# Tuning a nanobody against a DUF4440 protein

The target is a DUF4440 domain-containing protein from Alphaproteobacteria.

Target sequence: MDDNDAWRNERRLWLEGSDPYRELLDEDCIMAFPAPVGLLRGRSVIIRSLQGIPRWEHLTISEKVMSRIGENFIVLGYLAEARRAEGGPYAACCTSTYHGVGADWKLIQHQHTPVD

Starting nanobody, numbered sequentially: QVQLQESGGGLVQPGSSLRLSCAASGFTFDDYFMAWVRQAPGKGPEWVSSITFDNSNKWYATSVKGRFSISRDNPSKTLYLQMNSLRPEDSAVYYCARFRHPYGQSEIDYRGQGTQVTVSS

A model of the two together, with the target as the first chain:
Amino acid sequence: MDDNDAWRNERRLWLEGSDPYRELLDEDCIMAFPAPVGLLRGRSVIIRSLQGIPRWEHLTISEKVMSRIGENFIVLGYLAEARRAEGGPYAACCTSTYHGVGADWKLIQHQHTPVD
Amino acid sequence: QVQLQESGGGLVQPGSSLRLSCAASGFTFDDYFMAWVRQAPGKGPEWVSSITFDNSNKWYATSVKGRFSISRDNPSKTLYLQMNSLRPEDSAVYYCARFRHPYGQSEIDYRGQGTQVTVSS
Repeated sequence: MDDNDAWRNERRLWLEGSDPYRELLDEDCIMAFPAPVGLLRGRSVIIRSLQGIPRWEHLTISEKVMSRIGENFIVLGYLAEARRAEGGPYAACCTSTYHGVGADWKLIQHQHTPVD
Repeated sequence: QVQLQESGGGLVQPGSSLRLSCAASGFTFDDYFMAWVRQAPGKGPEWVSSITFDNSNKWYATSVKGRFSISRDNPSKTLYLQMNSLRPEDSAVYYCARFRHPYGQSEIDYRGQGTQVTVSS
């Protein structure tokens, strides 16, 4: 997975419905979100939690950093600034970890740390 | 038509236990994450605990971890909070809430009227 693909996949997880989650999430993916959500473990719980919910309509990803460990791990770090039609603006520092074998890449970790 | 009705609060001494209940109606209970939120006088709302669609995934504020236990009974559309080893700082109105998870920002889209818990010697 090249750098542009990784960032494209990350944007899809914010902006699109459940299809990128079915495509990209590892079965045992762990996500950490601000209260009241907390820790979610498992692709099926994560996908179910998103069904029927309006997605983000606008997203700016900035302060992008990437770490690669061998050919098998990509860690993304970034500032997300997002907005929906209803609700106030949202900003968070995020990380995502992808694990790959050959061309088969799966998200294994994601988290939000909200900023002001 | 959506209703969340909390009960089980009261005045108790430190170290006591209480079990809060929340009866849900007017929506598909099983399709929502549920939470307990509390609010003490003069303070903003404080998240206490959350539970996913069933009893498999639960999360607690650090101030209550090890003392409080959240659970749900989907057939009876009821959410519970077992509160053990109660402290004066647990005194608040406790609200049952349902919420949606929009990937990052969660918004409580409905909460009940609350039940008062007062812990004093």

All structures and mutation effects here are computed predictions, not measurements.

## CDR3 and the surrounding aromatics

Does G104F send binding up, down, or leave it flat?

Prediction: Down. The binder's G104 only grazes target F33, Y90 and H112. Phenylalanine reaches target W14, W56, H110 and H112 and adds backbone hydrogen bonds, but binder P102 and Y103 lose theirs to target W56 and H110, respectively. The ring seems to fit at its neighbors' expense.

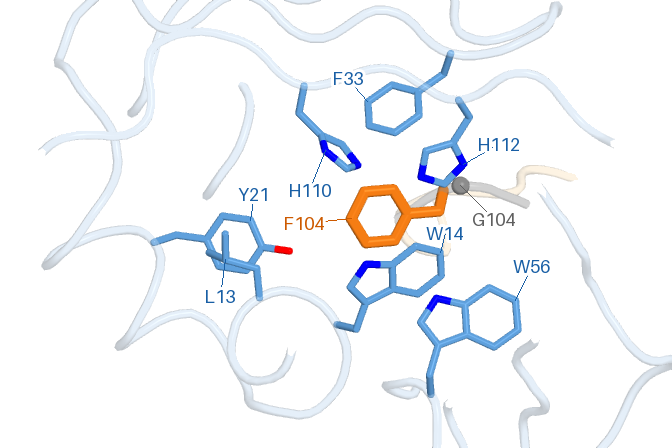
G104F, with the old side chain gray, the new one orange, and target residues including W14, W56 and H110 blue. Here and below, any dashes link polar atoms that lie close in one sampled model; the text counts only contacts that most of the models share.

How does F99I+G104F compare with the best design so far?

Prediction: It binds far worse. The binder's F99 originally rests on target P36 and V37, and the variant has no reliable placement. Since G104F alone costs less, losing the ring at 99 probably adds to the damage.

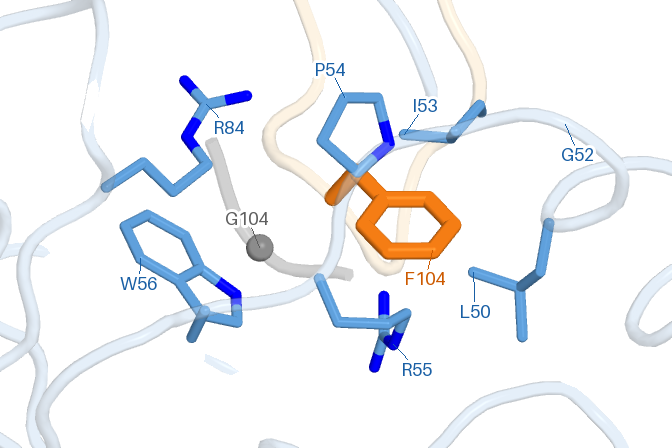
G104F, overlaid on the earlier design's pose, near target I53, R55 and W56.

Would F33S+G104L make the complex more or less stable?

Prediction: Much less stable. Serine removes the binder ring that lies against target L40 and S49, while leucine adds bulk at 104. No trustworthy pose emerges, and either mutation could be responsible.

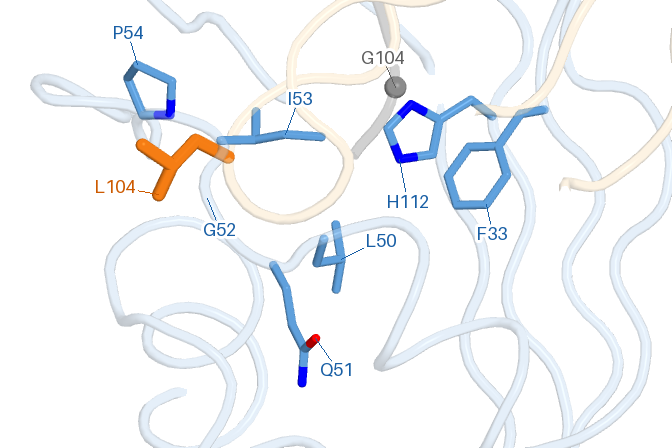
G104L, overlaid on the earlier design's pose, near target F33, L50 and H112.

What is the verdict on F53D+F99Y: tighter, looser, or the same?

Prediction: Far looser. Aspartate replaces the ring covering target R48 and S49, and tyrosine brings a hydroxyl toward the target's nonpolar P36 and V37. Either could spoil the packing, but the new arrangement is too uncertain to tell.

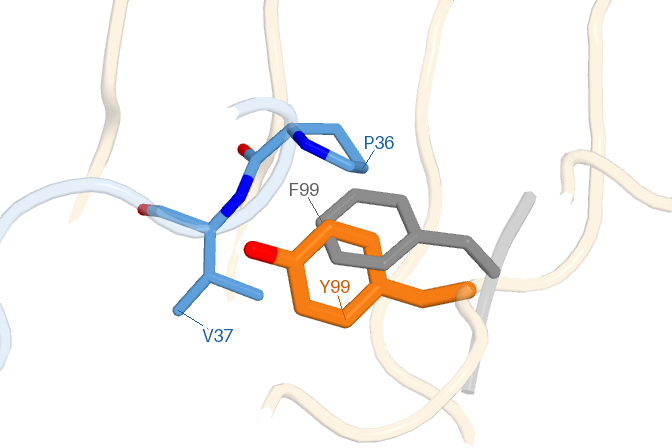
F99Y beside target P36 and V37.

After Y103F, does the nanobody bind more or less avidly?

Prediction: Apparently neither. The binder's Y103 sits in a pocket lined by target W14, Y21, M31 and F33, and hydrogen-bonds to target H110. Phenylalanine loses that bond but keeps most of the packing, suggesting the hydroxyl is dispensable. Tyrosine stays.

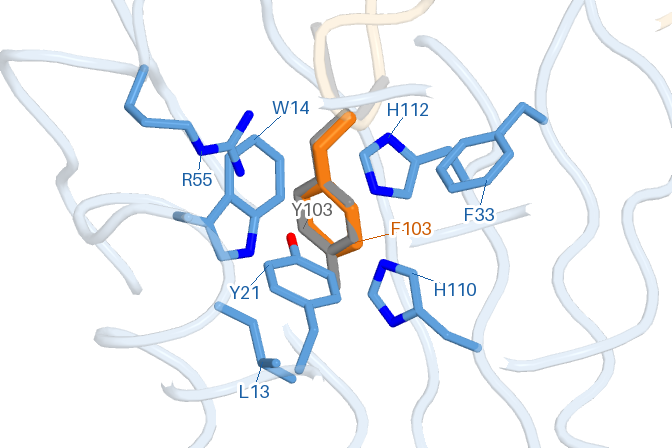
Y103F among target W14, Y21, F33 and H110.

## Across the three binding loops

Is binding up, down, or flat with D30R+S106N?

Prediction: Down. Beforehand, the binder's D30 backbone hydrogen-bonds to target R48, and binder S106 nestles against target P36. Charge repulsion or crowding could hurt, but there is no dependable pose to check either idea.

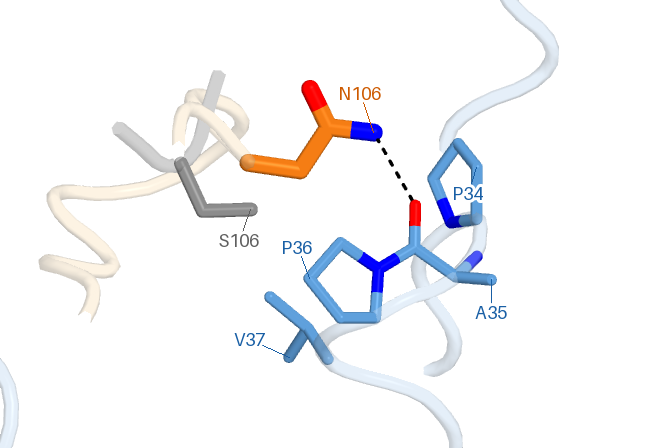
S106N beside target P34, A35, P36 and V37.

Following H101I, how does the nanobody measure up to the best design so far?

Prediction: It binds comparably. Isoleucine keeps histidine's contacts with target F33 and V37 and adds S49, while binder W59 picks up target L40. The site appears to accept a nonpolar side chain, but the mutation is not kept.

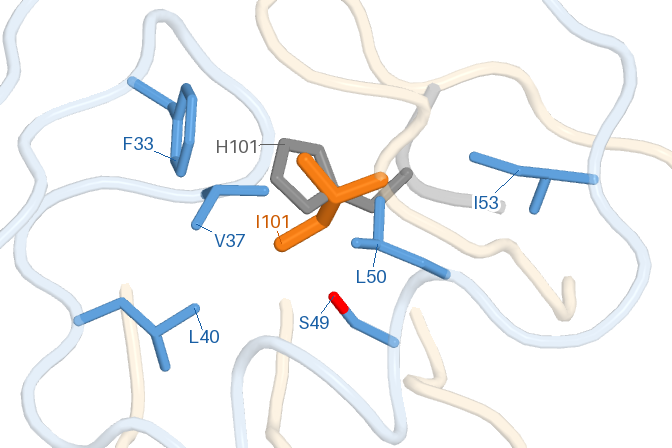
H101I among target F33, V37, L40 and S49.

If E107D goes in, is the complex more or less stable?

Prediction: About equally stable. The binder's E107 forms a salt bridge with target R84, whereas aspartate, one carbon shorter, makes no lasting contact. That bridge evidently contributes little here. Glutamate remains.

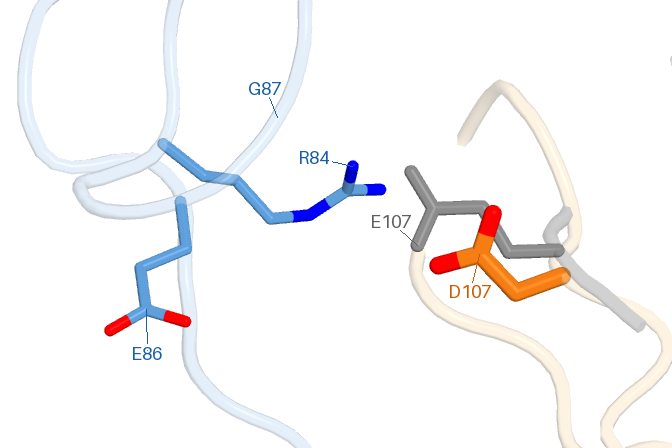
E107D near target R84, E86 and G87.

Tighter, looser, or the same with T52V+G104A?

Prediction: Looser. The binder's T52 only brushes target L40, and G104 makes little contact either, so existing contacts don't explain the loss. The new pose is uncertain, though threonine's hydroxyl or glycine's flexibility may help shape a loop.

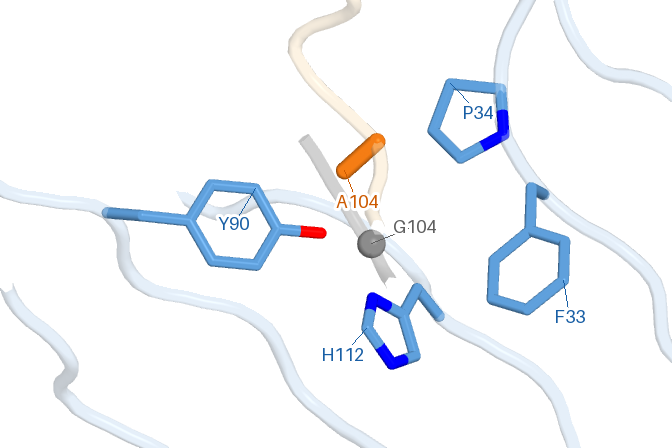
G104A near target F33, Y90 and H112.

Does Y103L+G104Q make the nanobody bind more or less avidly?

Prediction: Less avidly, it seems. The pair removes the ring from the target's aromatic pocket and puts a long polar side chain next door. The variant cannot be placed reliably, and the two effects cannot be separated here.

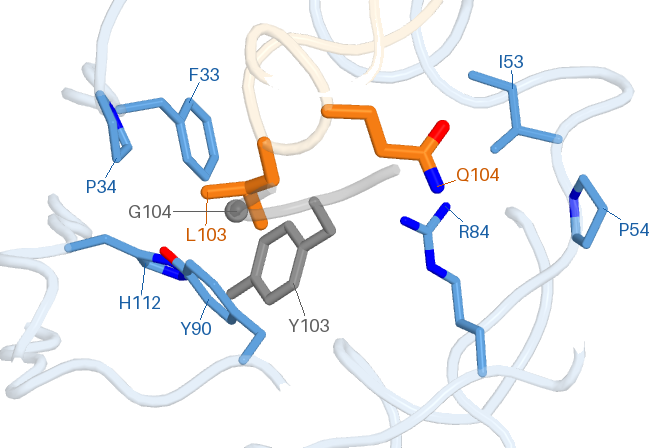
Y103L+G104Q, overlaid on the earlier design's pose, near target F33, Y90 and H112.

## The target's R48 helix and P36 loop

Which way does F53W move binding: up, down, or neither?

Prediction: Up. Tryptophan keeps phenylalanine's contacts with target R48 and S49 and extends to V45, so its broader ring plausibly covers the helix better. Binder W59 gains target L40, while binder F33 loses target L40 and S49. This variant replaces the starting sequence as the best design so far.

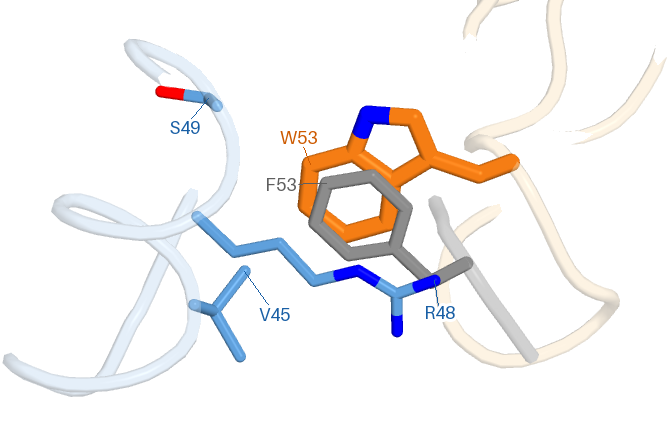
F53W against target V45, R48 and S49.

With S106M added, how does binding compare with the best design so far?

Prediction: It is far worse. Serine fits against target P36, while the methionine variant has no credible pose. Because this mutation comes alone, it suggests that a long, greasy side chain is poorly suited to this spot.

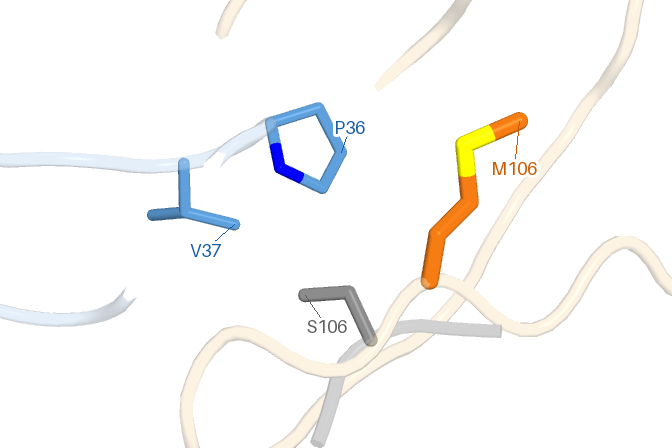
S106M beside target P36 and V37.

Would W53F+H101F leave the complex more or less stable?

Prediction: More stable. Position 53 gives up target V45, while binder F101 keeps target F33 and V37 and adds L40 and S49. Binder F33 also regains target S49.

Because W53F restores the original residue, this new best design so far differs from the start only by H101F, which earns the credit. Isoleucine made no difference there, so a larger nonpolar ring probably fills this hydrophobic patch better.

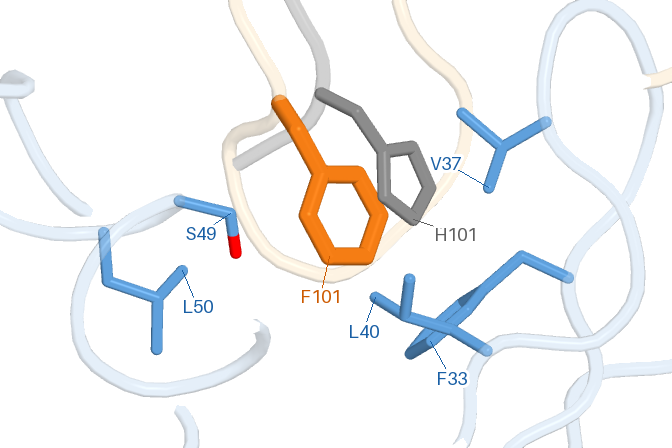
H101F among target F33, V37, L40 and S49.

## The CDR3 tip and its flanks

What is the call on P102A: tighter, looser, or the same?

Prediction: Tighter. Alanine retains proline's contact with target R84 and backbone hydrogen bond to W56, drops the bond to R55, and settles against I53. Elsewhere, binder D31 regains a salt bridge to target R48, and binder W59 shifts onto target A35 and P36. Removing proline's constraint may let the loop seat better. P102A joins the best design so far.

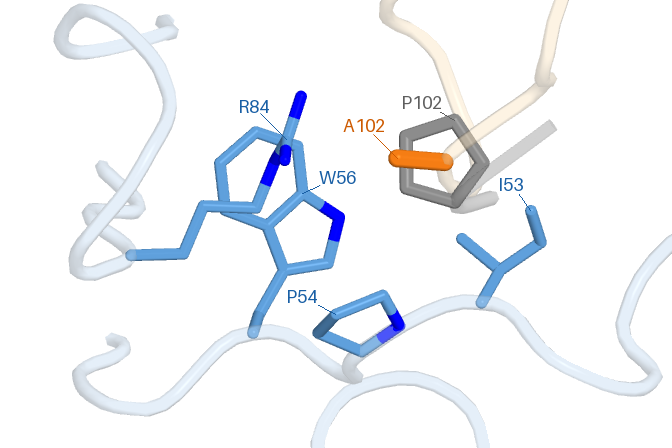
P102A near target I53, W56 and R84.

After Y103L alone, is binding more or less avid?

Prediction: Less avid, it seems. Leucine still touches target Y21, F33 and L50 but loses W14, M31, W56, H110 and H112. Binder A102 also loses its hydrogen bond to target W56. Since phenylalanine was tolerated earlier, the pocket appears to want an aromatic ring.

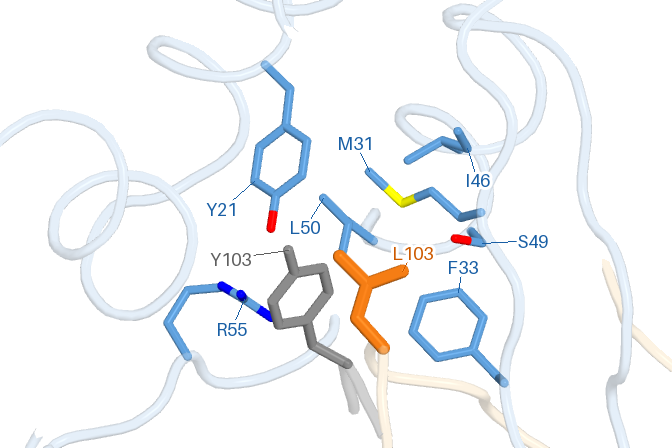
Y103L among target Y21, M31, F33 and L50.

Up, down, or flat: what does D30R+S106R do to binding?

Prediction: Down. Binder R30 keeps the backbone hydrogen bond to target R48, and binder R106 stays on target P36 while bonding to the A35 backbone. The salt bridge from binder E107 to target R84 disappears, though that loss was harmless earlier. The contacts don't explain the drop; added positive charge or bulk might.

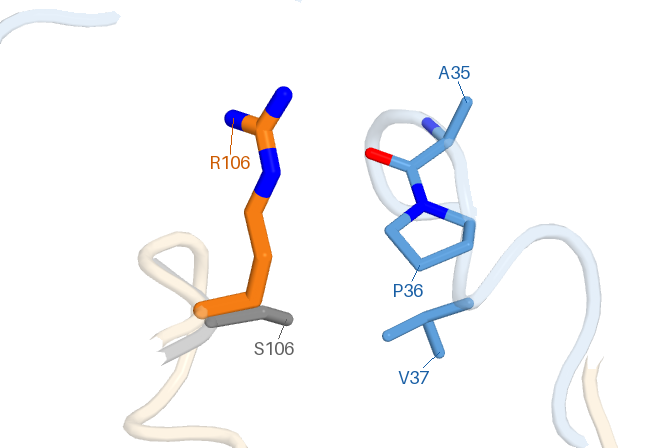
S106R beside target A35, P36 and V37.

Would S106T make the complex more or less stable?

Prediction: About equally stable. Threonine rests on target P36 as serine does, suggesting that a small, hydroxyl-bearing side chain suits the site even with an extra methyl group. Serine is retained.

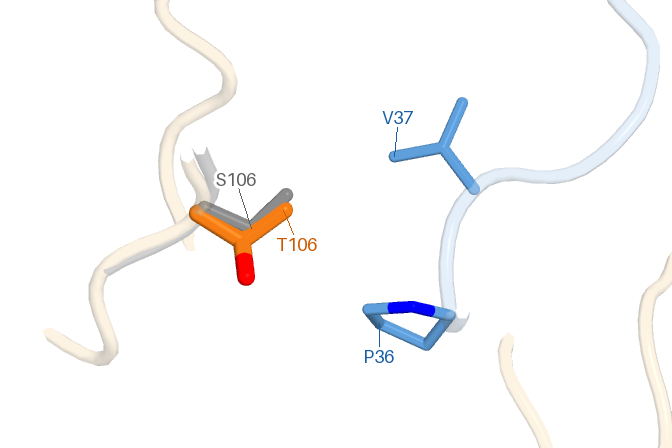
S106T beside target P36 and V37.

## The whole interface

The overall best design carries H101F+P102A. Its interface is confidently modelled, and it is predicted to bind far better than the start.

Final sequence: QVQLQESGGGLVQPGSSLRLSCAASGFTFDDYFMAWVRQAPGKGPEWVSSITFDNSNKWYATSVKGRFSISRDNPSKTLYLQMNSLRPEDSAVYYCARFRFAYGQSEIDYRGQGTQVTVSS

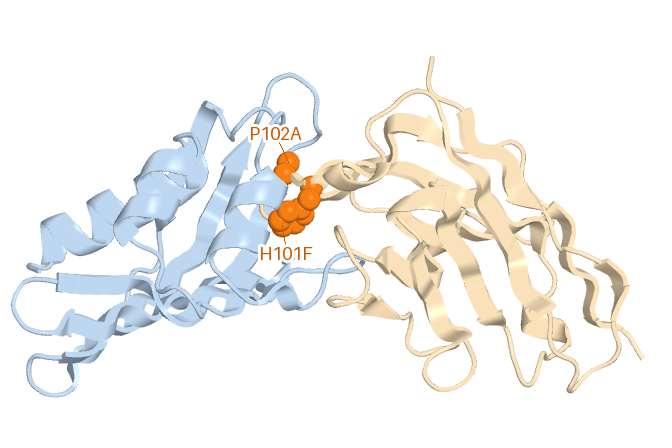
The final complex, with the target pale blue, the binder pale orange, and the H101F and P102A side chains as orange spheres.

The predictions favor an interface carried largely by CDR3. They prefer phenylalanine at binder position 101 against target F33 and V37, alanine over proline at 102, and tyrosine or phenylalanine at 103 in the pocket around target W14 and Y21. Glycine looks safest at 104, since every variant replacing it fares worse, although only G104F is tested alone. Beside target P36, position 106 does best with serine or threonine.

Around that core, the predictions favor an aromatic ring at binder position 53 on the target's R48 helix. Keeping binder D30, F33 and F99 is prudent, though that evidence comes from paired mutations, while the E107 salt bridge appears optional. The changes they most clearly discourage are bulk at 104, a long side chain at 106, and losing the ring at 103.